# Designing a minibinder for an archaeal Roadblock/LAMTOR2 protein

The target is a Roadblock/LAMTOR2 domain-containing protein from Archaea.

Target sequence: MSVSSRLADDLFALDDRVRYVAVLDRNHKLVESRMRSSVMSLTPGEYDRKFMGSVPPLVLDTVSQLEAQCGPVSHISIQYQRVDLVFFPYNNQILALSLEPGPLEPILRKLKDKFGLKIHL

Starting binder: NDNEEFTFVLLAVIAQVAAEGPLVFPLTGRELFLFFKAKFKELKEQGYSLEEIQEKLAEEMRKLNRESQ

This is the structural model for those sequences.
Amino acid sequence: MSVSSRLADDLFALDDRVRYVAVLDRNHKLVESRMRSSVMSLTPGEYDRKFMGSVPPLVLDTVSQLEAQCGPVSHISIQYQRVDLVFFPYNNQILALSLEPGPLEPILRKLKDKFGLKIHL
Amino acid sequence: NDNEEFTFVLLAVIAQVAAEGPLVFPLTGRELFLFFKAKFKELKEQGYSLEEIQEKLAEEMRKLNRESQ
Repeated sequence: MSVSSRLADDLFALDDRVRYVAVLDRNHKLVESRMRSSVMSLTPGEYDRKFMGSVPPLVLDTVSQLEAQCGPVSHISIQYQRVDLVFFPYNNQILALSLEPGPLEPILRKLKDKFGLKIHL
Repeated sequence: NDNEEFTFVLLAVIAQVAAEGPLVFPLTGRELFLFFKAKFKELKEQGYSLEEIQEKLAEEMRKLNRESQ
């Protein structure tokens, strides 16, 4: 079992609201892309893989340009009407999850406890 | 500075294009970042304003998104 597969398992175990997990390696290549078995995808096909291989690393690379001035990025969250996304850097990887919509603070507390996110709650 | 300008312009472009529909690209996020950073520098050297650059980068992003549909 790979390190990325264990990280994905940890993210699914974090909370029942976790719908989908992605892990990108240190080169920002998508190495895990899993939907929870009880959850139907909003779109079939490769949409989730292409989005997670592109958008989280694009956004993180972009905002990390300010690290010298602002310090490291903790996380990024995007809330849609029917799904929430959270992604963050971890050990030169990007961990990403999608969630049933709802309050993010409980999820962020669990991520802080499990992965050491530096967040201001 | 140029990093701050690029950061805010590109985030605005992402938000603008994402509001129009789902984002799916033929490139990895790292490849996209490098492509847009190079294009930003090129347009700055050509003398375009930040507003003009934002519009041009948004059109480039839409084009890439259409190619993946």

All structures and binding outcomes here are computed predictions, not laboratory measurements.

## Variant 1

Q: With the starting binder as the template, what does L10I/L32I do?

A: It is predicted to weaken binding. Binder Leu10, in helix 1, rests on target Thr62, and binder Leu32, in helix 2, on target Leu58. Isoleucine branches nearer the backbone and may fit less well, but the variant has no reliable pose to show this. The template changes only when a variant beats it.

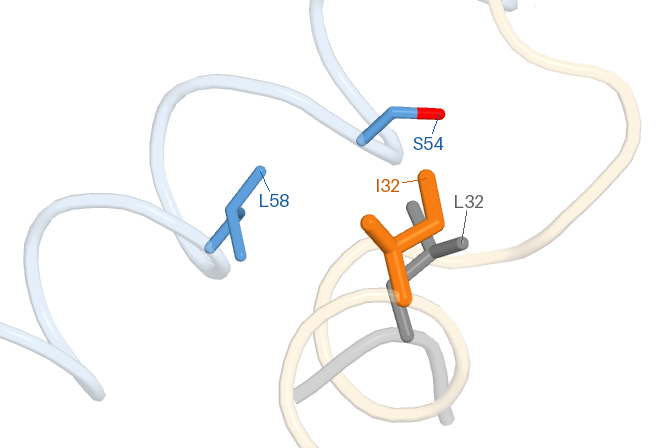
L32I near target Ser54 and Leu58, with the old side chain gray, the new one orange and target residues blue. These views use one predicted model apiece and draw its polar contacts as dashes; the text follows the consensus of the predictions, so the two can differ.

## Variant 2

Q: How does F8Y/L32R fare?

A: The predicted loss is large, with no dependable pose. Binder Phe8 only grazes target Leu66, so the likelier cause is binder Arg32, which brings a charge where leucine meets nonpolar target Leu58.

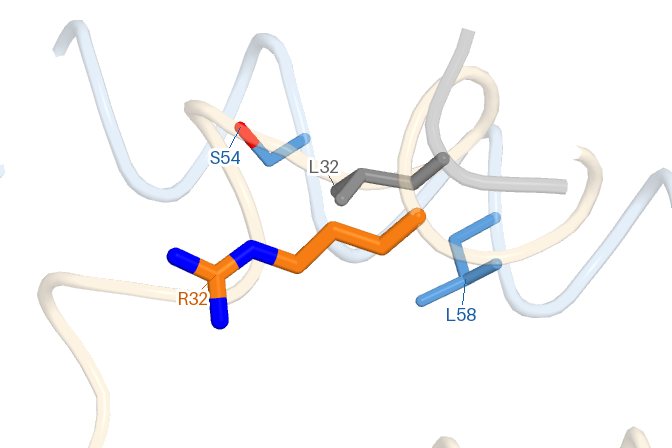
L32R near target Ser54 and Leu58, with the variant overlaid on the template's pose.

## Variant 3

Q: What follows from the two tyrosines of N3Y/F33Y?

A: The variant comes out far behind in the prediction. Binder Asn3 is peripheral, whereas binder Phe33 lies against target Asp61, Thr62 and Gln65. An added hydroxyl may crowd that site, though the new pose is uncertain and neither substitution is tested alone.

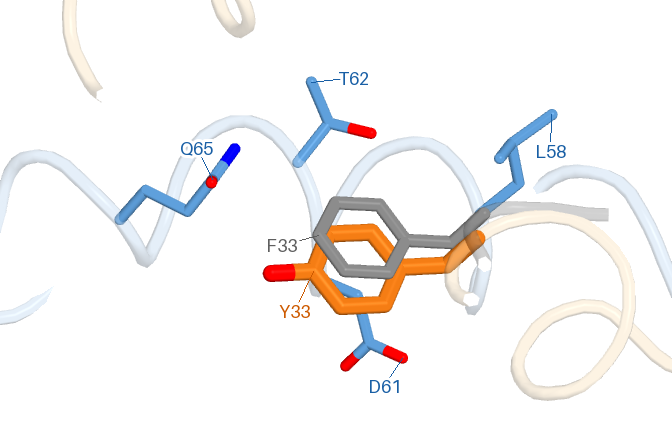
F33Y among target Leu58, Asp61, Thr62 and Gln65.

## Variant 4

Q: What is the effect of F8Y/G29E?

A: It is expected to reduce affinity sharply. Binder Gly29, at the start of helix 2, forms a backbone-to-backbone hydrogen bond with target Gly53. A glutamate side chain could prevent so close an approach, although binder Tyr8 may also contribute.

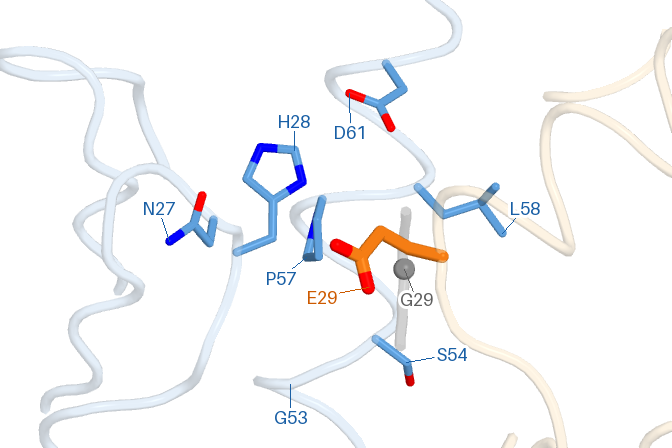
G29E near target His28, Gly53, Ser54 and Pro57.

## Variant 5

Q: What does L32Q do on its own?

A: It brings a large predicted loss, and the binder cannot be placed reliably. Glutamine is close to leucine in size but ends in a polar amide, suggesting that target Leu58 needs a nonpolar partner.

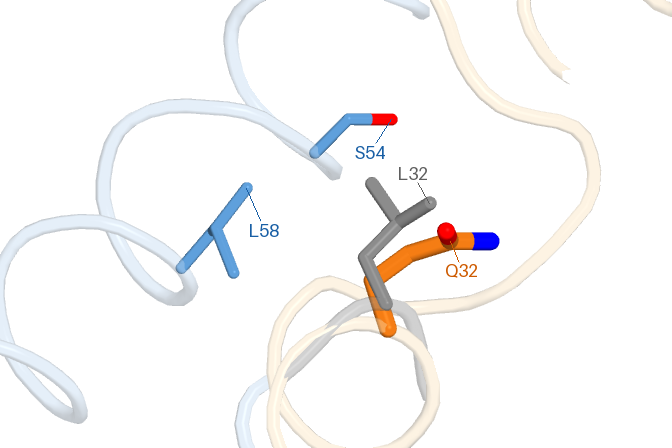
L32Q beside target Ser54 and Leu58.

## Variant 6

Q: How does R30L compare with the template?

A: It is predicted to weaken binding greatly. Binder Arg30 leans on target His28, hydrogen-bonds to it and forms a salt bridge with target Asp61. Leucine can supply neither polar interaction, which probably explains the loss.

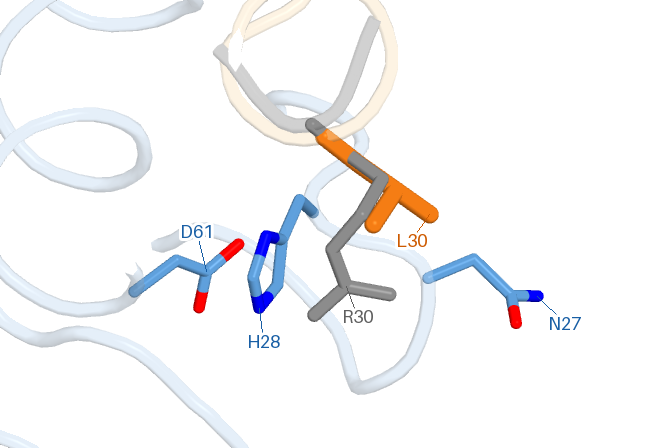
R30L near target Asn27, His28 and Asp61.

## Variant 7

Q: What happens with the smaller side chains of T7A/F33L?

A: The prediction puts this variant far behind. Binder Thr7 touches target Thr62 and Leu66, and hydrogen-bonds to the target's Thr62 backbone and Gln65. Alanine lacks its hydroxyl, while leucine offers less surface than the binder's Phe33 ring. Either change could loosen this patch.

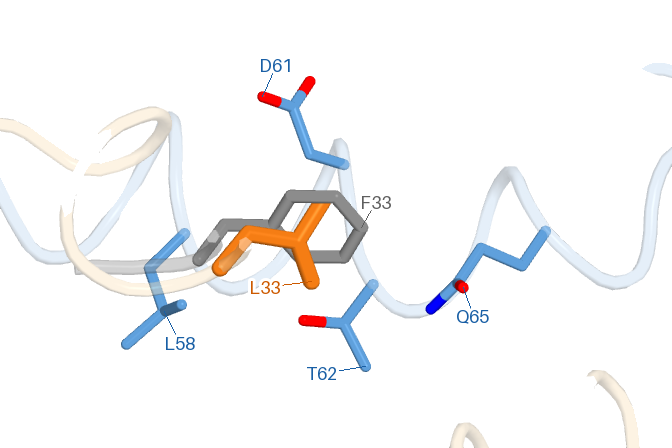
F33L among target Leu58, Asp61, Thr62 and Gln65.

## Variant 8

Q: Where does I14L/G29H land?

A: Affinity is expected to fall steeply. Binder Ile14 contacts target Leu58, and leucine may fit there differently. Histidine, like glutamate earlier, may also obstruct the backbone bond from binder position 29 to target Gly53.

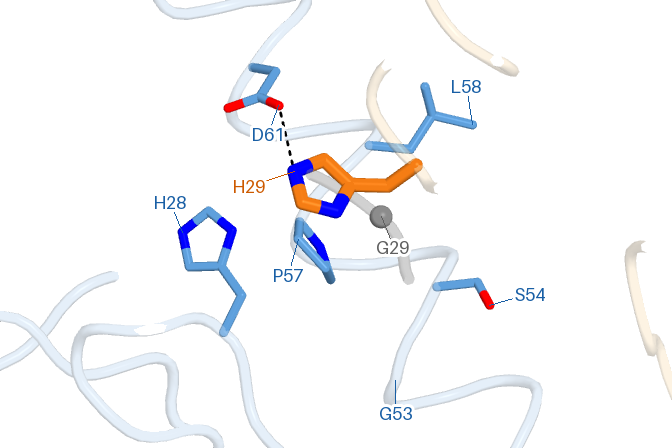
G29H near target His28, Gly53, Ser54 and Pro57.

## Variant 9

Q: What comes of F25Y/L32F?

A: The result is a large predicted loss. Binder Phe25, in the loop between helices 1 and 2, sits against target Ser54 and acquires a hydroxyl. Binder Phe32 stays nonpolar but may be too bulky beside target Leu58. The two effects cannot be separated.

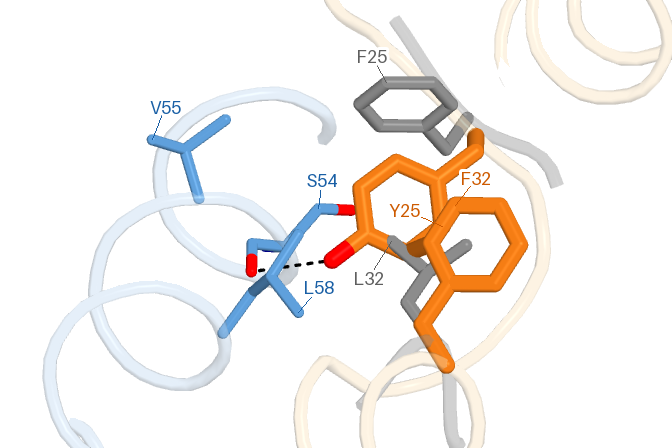
F25Y/L32F with target Ser54, Val55 and Leu58.

## Variant 10

Q: How does N1A/I14L perform?

A: It comes out behind in the prediction. Binder Asn1 hardly reaches target Gln69, so suspicion falls on binder position 14, where isoleucine's shape may suit target Leu58 better than leucine's.

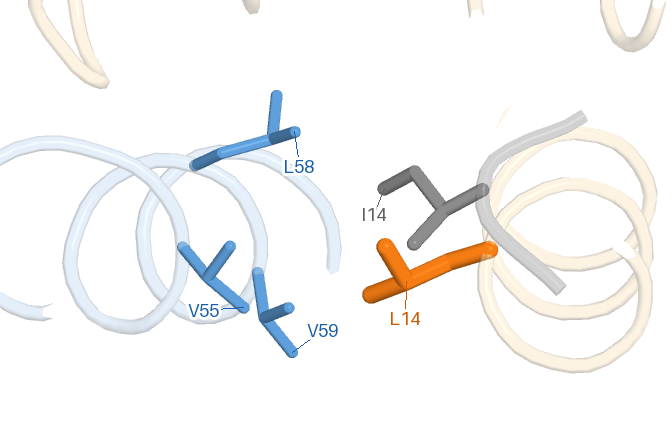
I14L beside target Val55, Leu58 and Val59.

## Variant 11

Q: What does the single substitution L11F do?

A: It is expected to reduce affinity greatly. Binder Leu11 nestles against target Thr62 and Val63. A rigid aromatic ring may be too large there, though no trustworthy pose confirms a clash.

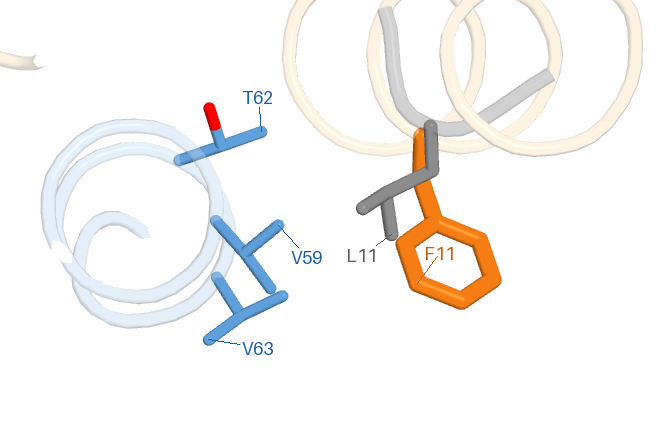
L11F beside target Val59, Thr62 and Val63.

## Variant 12

Q: What is the outcome of L10I/R30A?

A: Predicted binding is much weaker. Alanine cannot reproduce the bonds from binder Arg30 to target His28 and Asp61, consistent with R30L. Binder Ile10 may add to the cost at target Thr62.

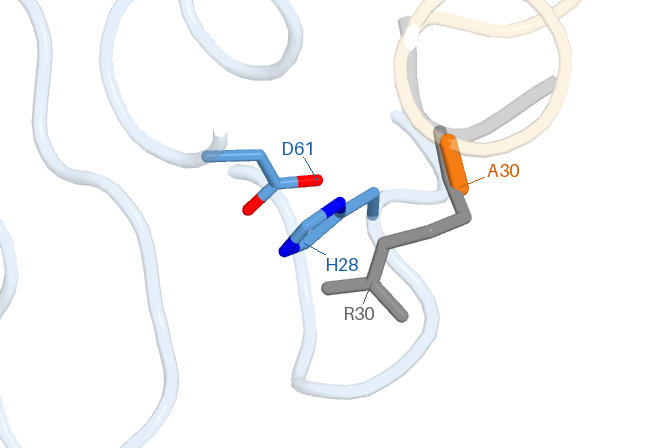
R30A near target His28 and Asp61.

## Variant 13

Q: How do the two aspartates of E4D/F33D fare?

A: They produce a large predicted loss. E4D shortens a binder side chain that touches target Leu66. F33D removes the ring and puts a negative charge near target Asp61, where repulsion is plausible.

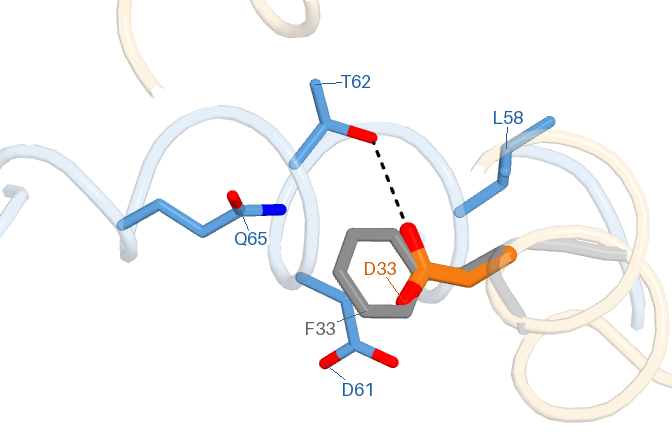
F33D among target Leu58, Asp61, Thr62 and Gln65.

## Variant 14

Q: What about N3S/L11F?

A: It is predicted to weaken binding, though less severely than L11F alone. The ring again replaces the leucine against target Thr62 and Val63. Binder Asn3 only brushes target Gln65, so the contacts do not explain the milder loss.

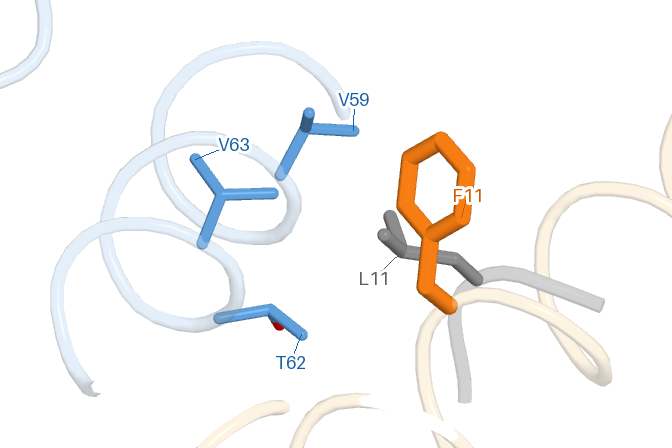
L11F with target Val59, Thr62 and Val63.

## Variant 15

Q: What is the effect of L10M?

A: It is predicted to strengthen binding and becomes the template. Binder Met10 keeps leucine's contact with target Thr62 and also reaches target Leu58, probably because its unbranched chain is longer and more flexible. The gain comes even though target Gln65 loses its contact with binder Phe6 and its hydrogen bond with binder Thr7.

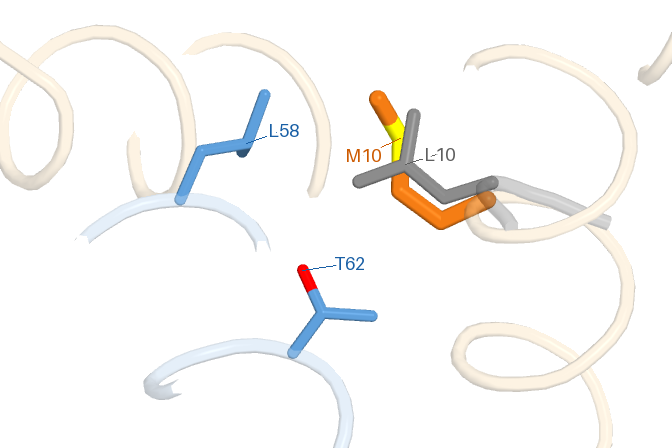
L10M beside target Leu58 and Thr62.

## Variant 16

Q: What does F25H do to this template?

A: It falls far behind in the prediction and is dropped. Histidine is smaller and more polar than binder Phe25 and may cover target Ser54 less well, but the new pose is too uncertain to tell.

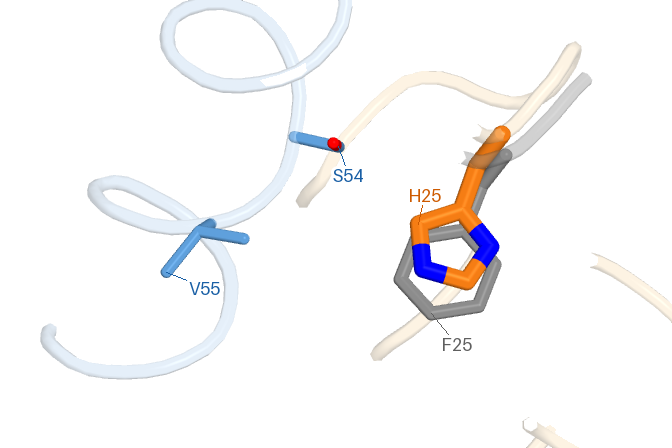
F25H near target Ser54 and Val55.

## Variant 17

Q: How does T7V/T28G fare?

A: It gives a predicted gain, and both substitutions join Met10 in the template. Binder Val7 gives up threonine's hydrogen bond to the target's Thr62 backbone, still touches target Thr62 and Leu66, and adds target Val63. A methyl may suit this largely nonpolar patch better than a hydroxyl.

Binder position 28 only skims target Gly53 and Ser54 before and after, but glycine could let the loop adjust, so neither substitution earns sole credit. Elsewhere, binder Phe6 and Pro22 pick up contacts with target Gln65 and Tyr47 respectively, and binder Glu31 forms a salt bridge with target Lys29.

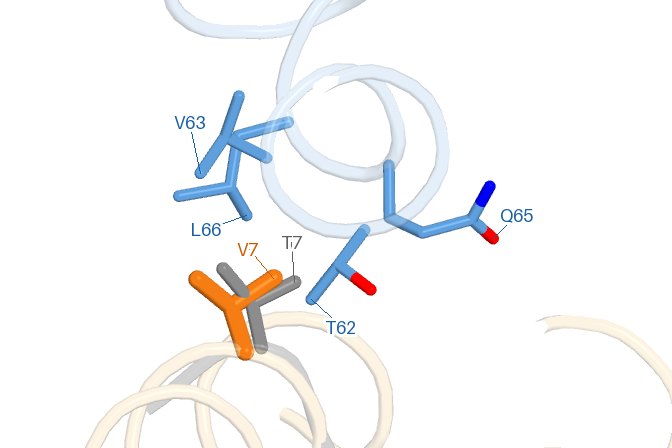
T7V among target Thr62, Val63, Gln65 and Leu66.

## Variant 18

Q: What follows from L23M/V24I in the binder's loop?

A: The pair is expected to enhance affinity and is kept. Binder Met23 lies against target Phe51, whereas leucine meets target Val55. Binder Ile24 retains valine's contacts with target Tyr47 and Lys50. Methionine often pairs well with aromatic rings and isoleucine adds nonpolar surface, so either could contribute.

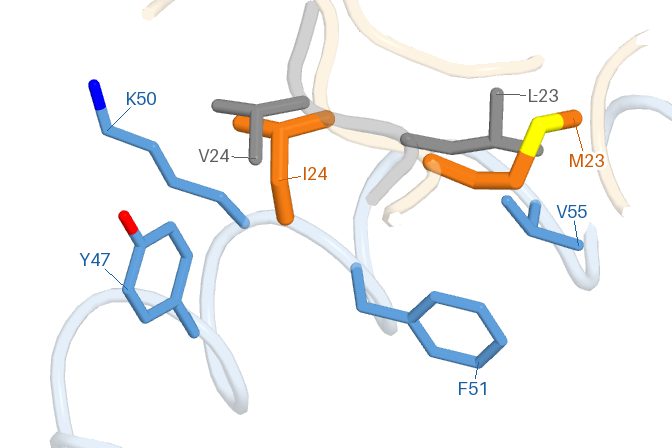
L23M/V24I with target Tyr47, Lys50, Phe51 and Val55.

## What the target wants from a binder

The best design carries T7V/L10M/L23M/V24I/T28G. It comes out far ahead of the start in the prediction, with a confidently modelled interface.

Final binder: NDNEEFVFVMLAVIAQVAAEGPMIFPLGGRELFLFFKAKFKELKEQGYSLEEIQEKLAEEMRKLNRESQ

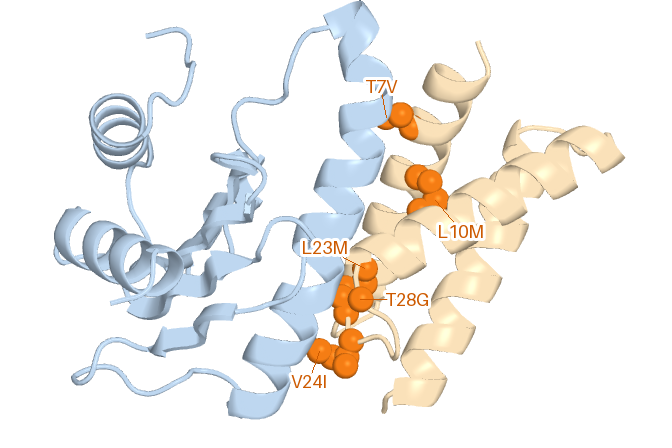
The final complex, with the target pale blue, the binder pale orange and side chains that differ from the start as orange spheres.

The predictions favor a nonpolar face against target Leu58, Thr62, Val63 and Leu66, supplied by binder Val7, Met10, Leu11, Ile14, Leu32 and Phe33. In the final model, binder Met10 touches target Thr62 but no longer target Leu58, so that extra reach may not be its whole advantage. In the binder's loop, they favor Met23, Ile24 and Phe25 against target Tyr47, Lys50, Phe51 and Ser54.

They also favor keeping the polar anchors. The backbones of binder Leu27 and Gly29 bond to target Ser54 and Gly53, and binder Arg30 engages target His28 and Asp61. Binder Glu31 and Lys37 meet target Lys29 and Gln65, though no variant tests them.

The clearest things to avoid in the binder, each a predicted loss on its own, are phenylalanine at 11, histidine at 25, leucine at 30 and glutamine at 32. Paired substitutions also argue, less directly, against adding a side chain at 29, replacing Phe33, or exchanging leucine and isoleucine at 10, 14 and 32.